# Varying a helical minibinder against ribose 5-phosphate isomerase B

A tyrosine in a surface loop was the landmark of this site on ribose 5-phosphate isomerase B, offering a flat aromatic ring tipped with a polar hydroxyl. An aspartate followed it in the loop, and nearby strands and a helix completed the surface.

Target sequence: MRIVIGSDHAGFPLKATIVEHIRSLGHEVHDAGSYDPNPVDFPDIAKTVTSAINEGKAARGVMVCGTGVGASIAANKVKGIRAAVCHDVHSAHQSVEHDDVNVMCIGAQIVGAWLAKDLVTAYLKAEFSTDEDFRRRVRKLAEMDEARR

Starting minibinder, 65 residues long: SRAHRRLLRRLIREGVAELRAAGGTPEMIKELIDAYRDAAEWLGLEDLRAALKLALKQLVRRARQ

In silico complex, binder last:
Amino acid sequence: MRIVIGSDHAGFPLKATIVEHIRSLGHEVHDAGSYDPNPVDFPDIAKTVTSAINEGKAARGVMVCGTGVGASIAANKVKGIRAAVCHDVHSAHQSVEHDDVNVMCIGAQIVGAWLAKDLVTAYLKAEFSTDEDFRRRVRKLAEMDEARR
Amino acid sequence: SRAHRRLLRRLIREGVAELRAAGGTPEMIKELIDAYRDAAEWLGLEDLRAALKLALKQLVRRARQ
């Protein structure tokens, strides 16, 4: 699967570990920045990550910031994106299975490298359910996107 | 497209020139070009420009240490 990953300066130190882990699982991954510990604005990184998904260049994204909260807010402003903060393995799996999440957000100040790798494994292993209840609900999310100005 | 590729080559050329002017080594120049080639498979032109700017900024800092 083709994966795009981005971080701000708070997530930068954890991102390399996540990139290596994604590759170890057999996925292709692109690191969309940032590339050093100097401050950057997470909405700019979110734009790059979400554009790669909406243009069909990546199947899913990962964003790593201080808490992941701002990254999730920024990503969800982009039509076609379903972003979620996931800090436990169950929610990481269910985010894809039930909600067809295509951007998982992680806080480098919330989780360490061990949990971050487990979250990524669960997120990338999960597939969107074929159950019509979940598919109908995701279609309603897409309708909310289309109703926005 | 030809116009898209031409602009892409210009961005690489300008980035390499800036890195050289800052004292970048041949290894750093290769690193910039390799990062750009990877990014070009994943990003549209405006996002690629932004990514190159970030990568160049990091390498210029290292060159000036």

Nothing described here was measured, and every structure and outcome is a computed prediction. Each variant was made from the running best, initially the starting design, and compared with it.

## W42H

The mutation W42H, in the binder's second helix, was predicted to diminish binding greatly. Trp42 had rested against target Arg2, Ile3, Glu28, Val29 and His30 in the strands, and against Ala58 in a loop. With histidine there, the binder could not be placed reliably. The smaller, more polar ring probably covered too little of this broad patch, and the starting design was kept.

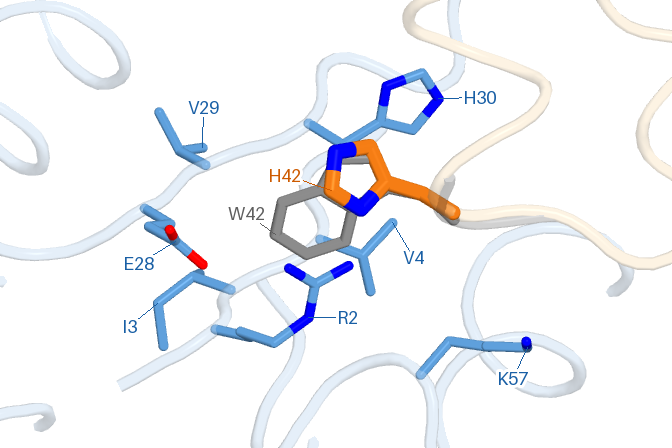
W42H is overlaid on the earlier design's pose near target Arg2, Ile3, Val29 and His30, with the old side chain gray, the new one orange and target residues blue. Throughout, dashed lines are the polar contacts of just the one model drawn; the text goes by what most predictions agree on, which may be fewer bonds.

## L54Q

With L54Q in its third helix, the design was predicted to bind far worse. Binder Leu54 had lain against target Tyr35, and the variant had no dependable binding geometry. Glutamine is similar in size to leucine but ends in a polar amide, which suggests that this spot needed a nonpolar surface. Leucine stayed.

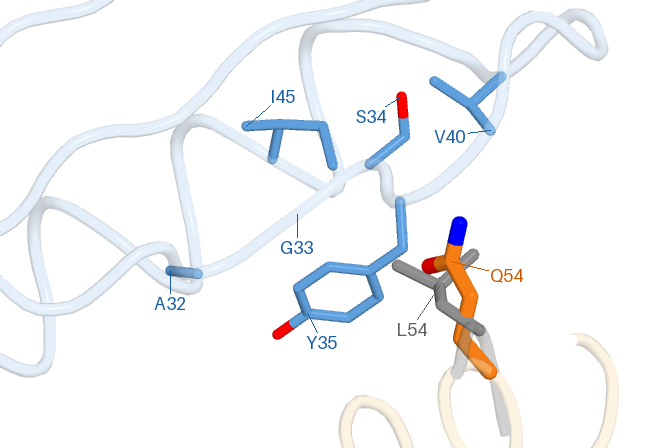
L54Q is shown with target Ser34, Tyr35, Val40 and Ile45.

## A55K

At the next position, A55K was predicted to boost binding, and the variant became the running best. Both the old alanine and the new lysine touched target Tyr35. Lysine can lay its long hydrocarbon stem along an aromatic ring while its charged tip stays in water, so it may have made fuller use of the same contact.

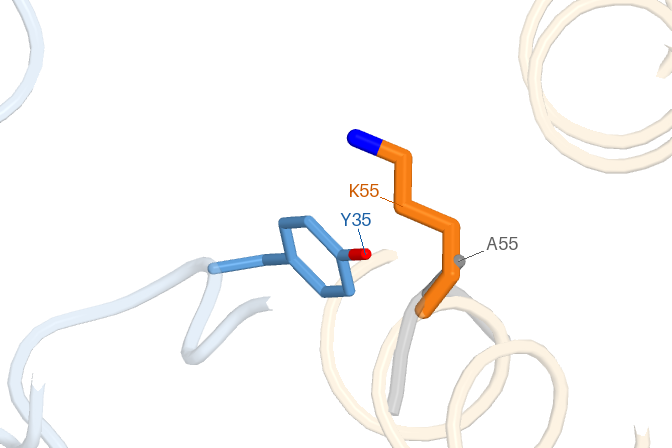
A55K appears beside target Tyr35.

## K55I

Exchanging that lysine through K55I gave a variant predicted to bind worse. Isoleucine still met target Tyr35, but its stiff, branched shape perhaps followed the ring less well. Farther away, a backbone hydrogen bond from binder Glu41 to target Arg2 disappeared. Lys55 was carried forward.

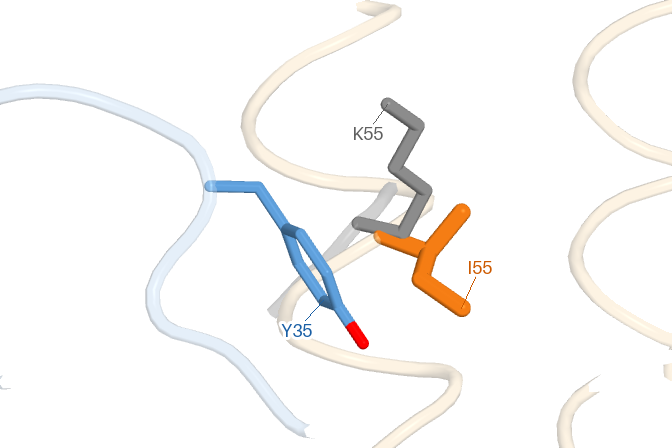
K55I is drawn next to target Tyr35.

## Q58S

The Q58S variant, altered one turn farther along the third helix, was predicted to bind better. Binder Gln58 had leaned on target Tyr35 and Asp36, whereas serine formed a hydrogen bond with Asp36. A short hydroxyl side chain can donate to a carboxylate with little loss of flexibility, which plausibly suited this position. Ser58 joined Lys55 in the running best.

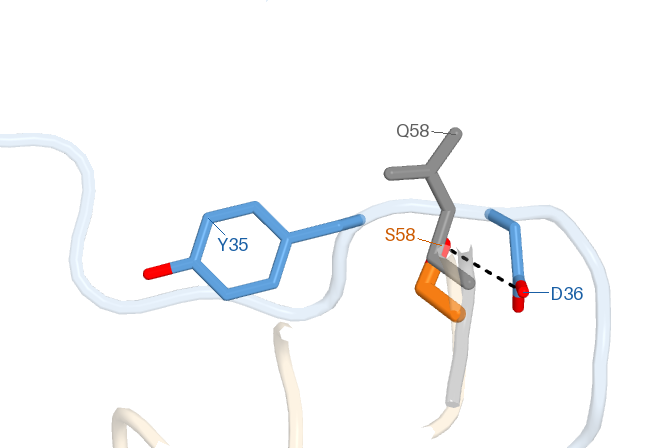
Q58S is shown alongside target Tyr35 and Asp36.

## E41D

Shortening an acidic side chain in the second helix, E41D, left predicted binding essentially unchanged. Glutamate and aspartate made the same backbone hydrogen bond to target Arg2. A main-chain contact need not depend on side-chain length, which may explain the indifference. The running best retained Glu41.

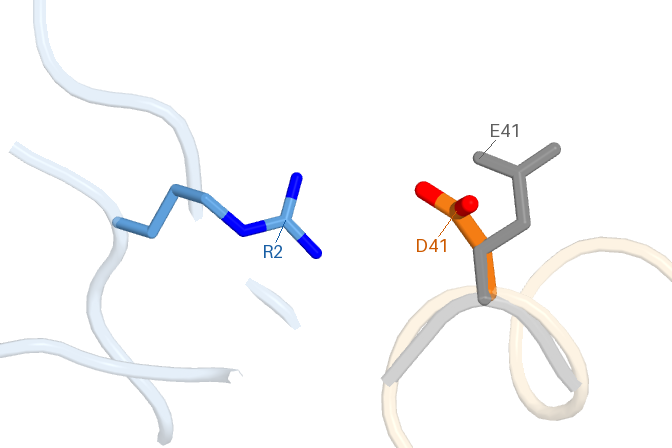
E41D appears with target Arg2.

## W42H/L43D

Together, the mutations W42H/L43D were predicted to diminish binding sharply. Binder Trp42 had covered the target's strand patch, and Leu43, in the following loop, had touched target Thr48. No trustworthy arrangement of the complex emerged, and neither mutation was kept. Because W42H alone had already been very damaging, the effect of the aspartate could not be separated out.

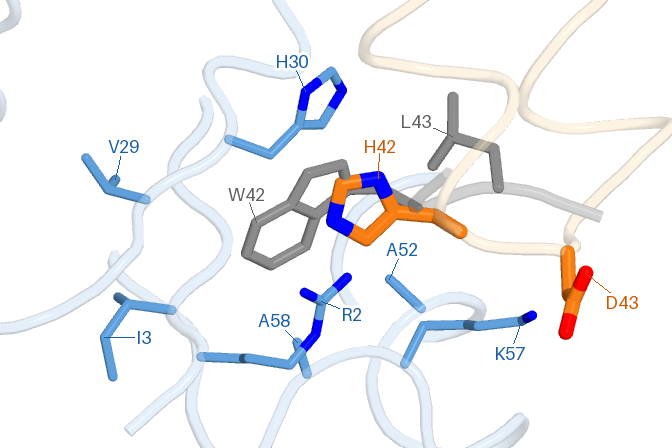
W42H/L43D is overlaid on the earlier design's pose among target Arg2, Ile3, His30, Ala52 and Ala58.

## E41V/W42L

A variant carrying E41V/W42L was predicted to bind far worse and was set aside. Binder Glu41 had bonded through the backbone to target Arg2, beside the patch under Trp42, but the new complex was too uncertain for its contacts to be read. Leucine is hydrophobic yet lacks tryptophan's wide, flat face. That was a likely cause, although the valine, which favors helices less than glutamate does, may have contributed.

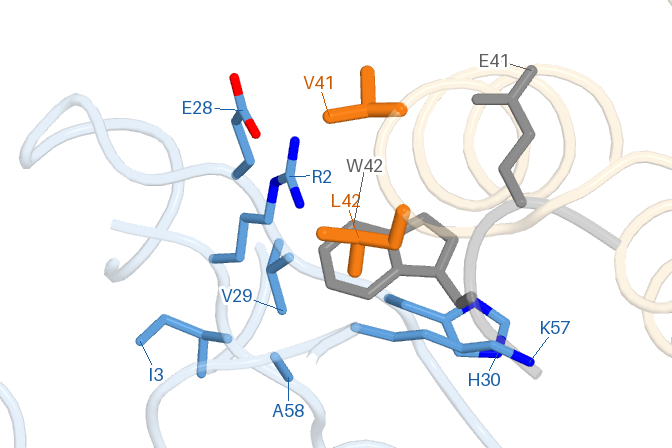
E41V/W42L is shown with target Arg2, Ile3, Glu28, Val29 and His30.

## S58F

Placing a ring in the third helix with S58F was predicted to diminish binding severely. Phenylalanine lay against target Tyr35 and Asp36 but could not supply serine's hydrogen bond, and binder Asp47 lost touch with target Thr48. As with the earlier glutamine, bulk against this loop seemed a poor substitute for a small, well-placed donor. Ser58 remained.

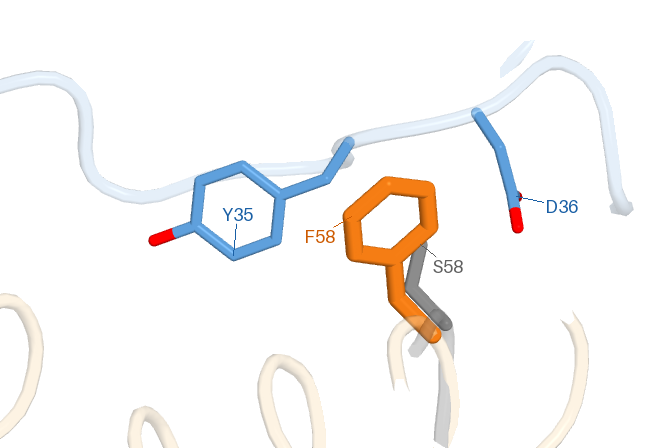
S58F is drawn beside target Tyr35 and Asp36.

## L54F/S58D

With L54F/S58D, the binder was predicted to bind much worse, so the running best stood. Its Leu54 had nestled against target Ser34 and Tyr35 while its Ser58 bonded to target Asp36, and the variant found no convincing placement. Phenylalanine may have crowded the loop, and aspartate may have been repelled by Asp36, but neither mutation was tried alone.

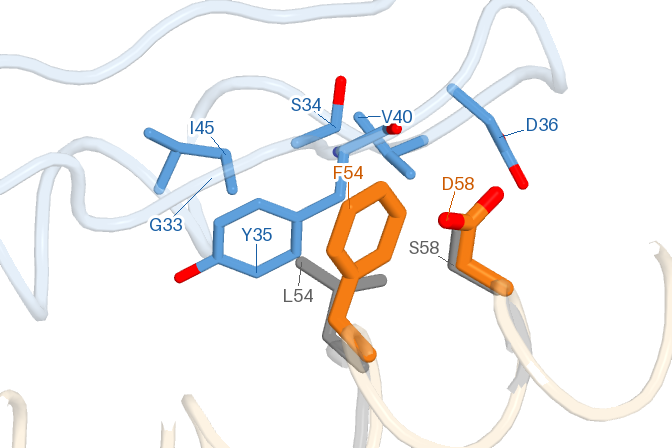
L54F/S58D is overlaid on the earlier design's pose near target Ser34, Tyr35 and Asp36.

## R61T

Near the end of the third helix, R61T was predicted to diminish binding. Binder Arg61 had formed a salt bridge with target Asp36 and touched Asn38, whereas threonine made no lasting contact with the target. It presumably lacked both the reach and the positive charge needed here, and arginine was retained.

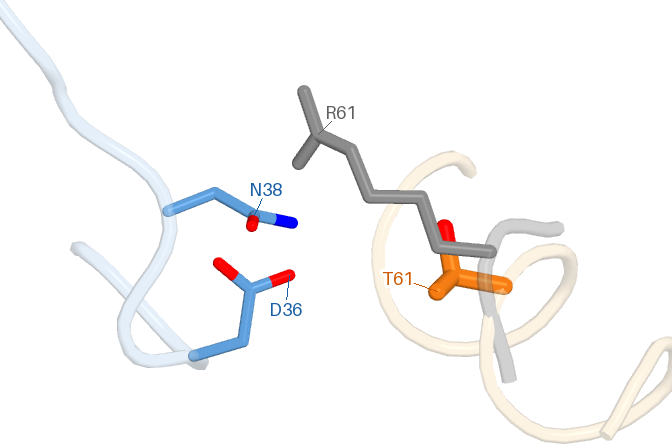
R61T appears with target Asp36 and Asn38.

## L43R

The loop mutation L43R produced a variant predicted to bind far worse. Like leucine, arginine touched target Thr48, and it added hydrogen bonds to target His30 and the backbone of Ala32, a residue it also lay against. Binder Trp42 gained contact with target Lys57. Meanwhile, binder Asp47 lost its salt bridge to target Lys47, its hydrogen bond to Ser51 and its unfavorable closeness to Glu55.

These mixed changes did not clearly account for so large a drop. One possibility is that drawing a charged group out of water cost more than the new bonds repaid. Leu43 stayed.

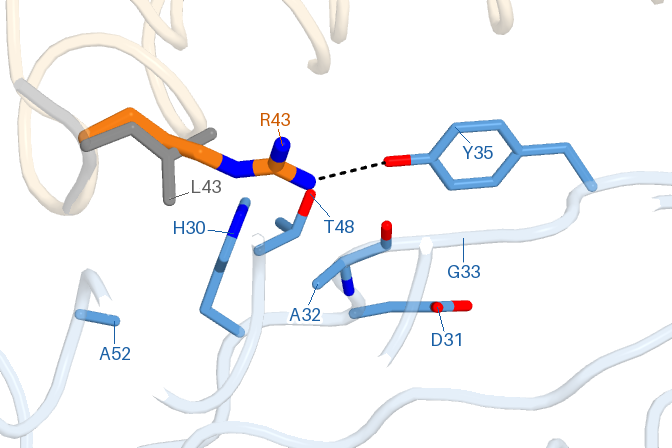
L43R is shown among target His30, Ala32 and Thr48.

## D47A/A51N

Changing the third helix by D47A/A51N was predicted to boost binding, and both mutations entered the running best. Binder Asp47 had engaged target Lys47, Thr48 and Ser51 but sat near the like charge of Glu55. Alanine only grazed Thr48 and Ser51. At binder position 51, alanine had scarcely reached target Tyr35, while asparagine formed hydrogen bonds with that tyrosine and the backbone of target Ala32. The gain could have come from these bonds, from relief of charge repulsion, or from both.

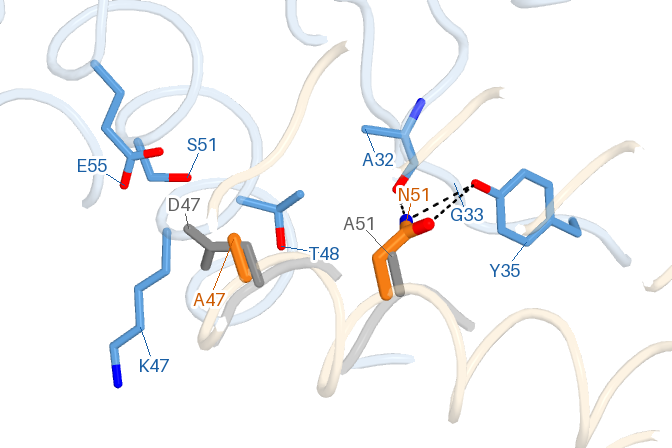
D47A/A51N is drawn with target Ala32, Tyr35, Lys47, Thr48, Ser51 and Glu55.

## E41Y/W42H

The E41Y/W42H variant was predicted to bind far worse. Where binder Glu41 and Trp42 had met target Arg2 and the surrounding strands, no reliable interface could now be modelled. An aromatic neighbor evidently did not make up for replacing tryptophan with histidine, though the tyrosine's own effect remained unknown. Both mutations were dropped.

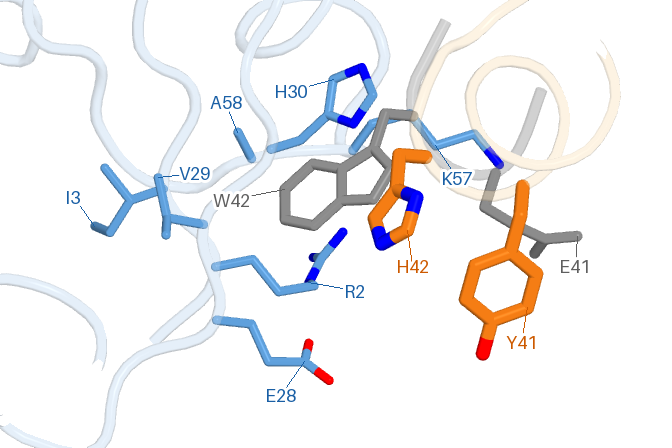
E41Y/W42H appears near target Arg2, Ile3, Glu28, Val29 and His30.

## A47G

Removing a methyl group through A47G was predicted to diminish binding. Binder Ala47 had brushed target Thr48 and Ser51, and glycine kept only a faint touch on Thr48. With so little contact at stake, the cause may have been glycine's flexibility, which tends to destabilize helices. Alanine was kept.

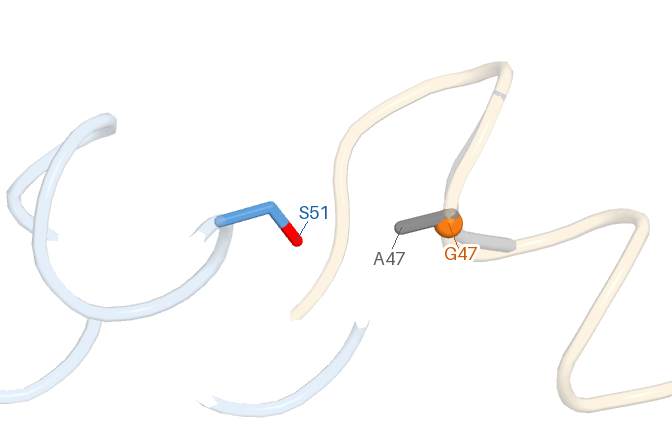
A47G is shown beside target Ser51.

## L52A

After L52A, also in the third helix, the design was predicted to bind better and became the running best. Neither leucine nor alanine made a persistent contact with the target, and the backbone hydrogen bond from binder Glu41 to target Arg2 was lost. The contacts did not explain the improvement.

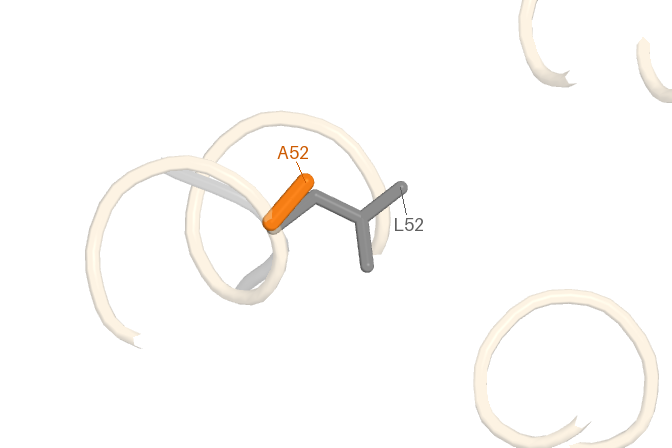
L52A is shown with no target residue close enough to be drawn.

## The final design

The best design overall carried D47A/A51N/L52A/A55K/Q58S. It was predicted to bind far better than the start, with a confidently modelled interface.

Final sequence: SRAHRRLLRRLIREGVAELRAAGGTPEMIKELIDAYRDAAEWLGLEALRANAKLKLKSLVRRARQ

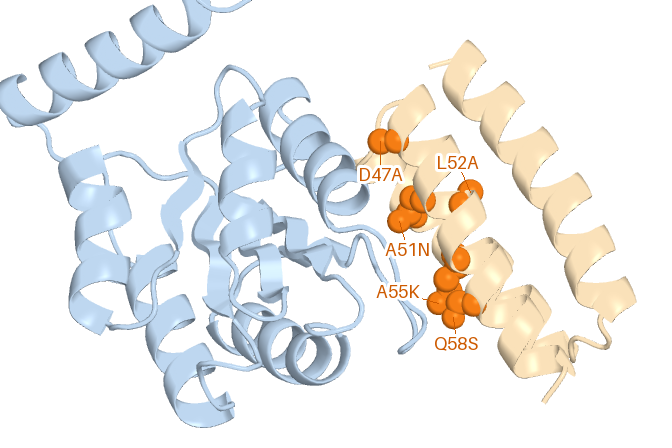
The whole final complex is shown with the target pale blue, the binder pale orange and the side chains that differ from the start as orange spheres.

## What this target wants from a binder

The predictions favored a broad aromatic side chain, Trp42, over the target's strands, with nonpolar Leu43 against target Thr48. In the final model, these were flanked by a hydrogen bond from binder Asp38 to target His30 and a backbone hydrogen bond from binder Gly44 to target Glu55.

Around target Tyr35, the preferred binder residues were nonpolar Leu54 and long, flexible Lys55. Hydrogen-bonding Asn51 and small, neutral Ala47 were favored as a pair. Target Asp36 was best served by a short donor at binder position 58 and a long, positive side chain at 61. Away from the contacts, alanine was preferred to leucine at binder position 52.

The predictions argued against shrinking the binder's Trp42, placing a charge at 43, making 54 polar or putting a bulky ring at 58. They also disfavored, less severely, glycine at 47, isoleucine at 55 and threonine at 61.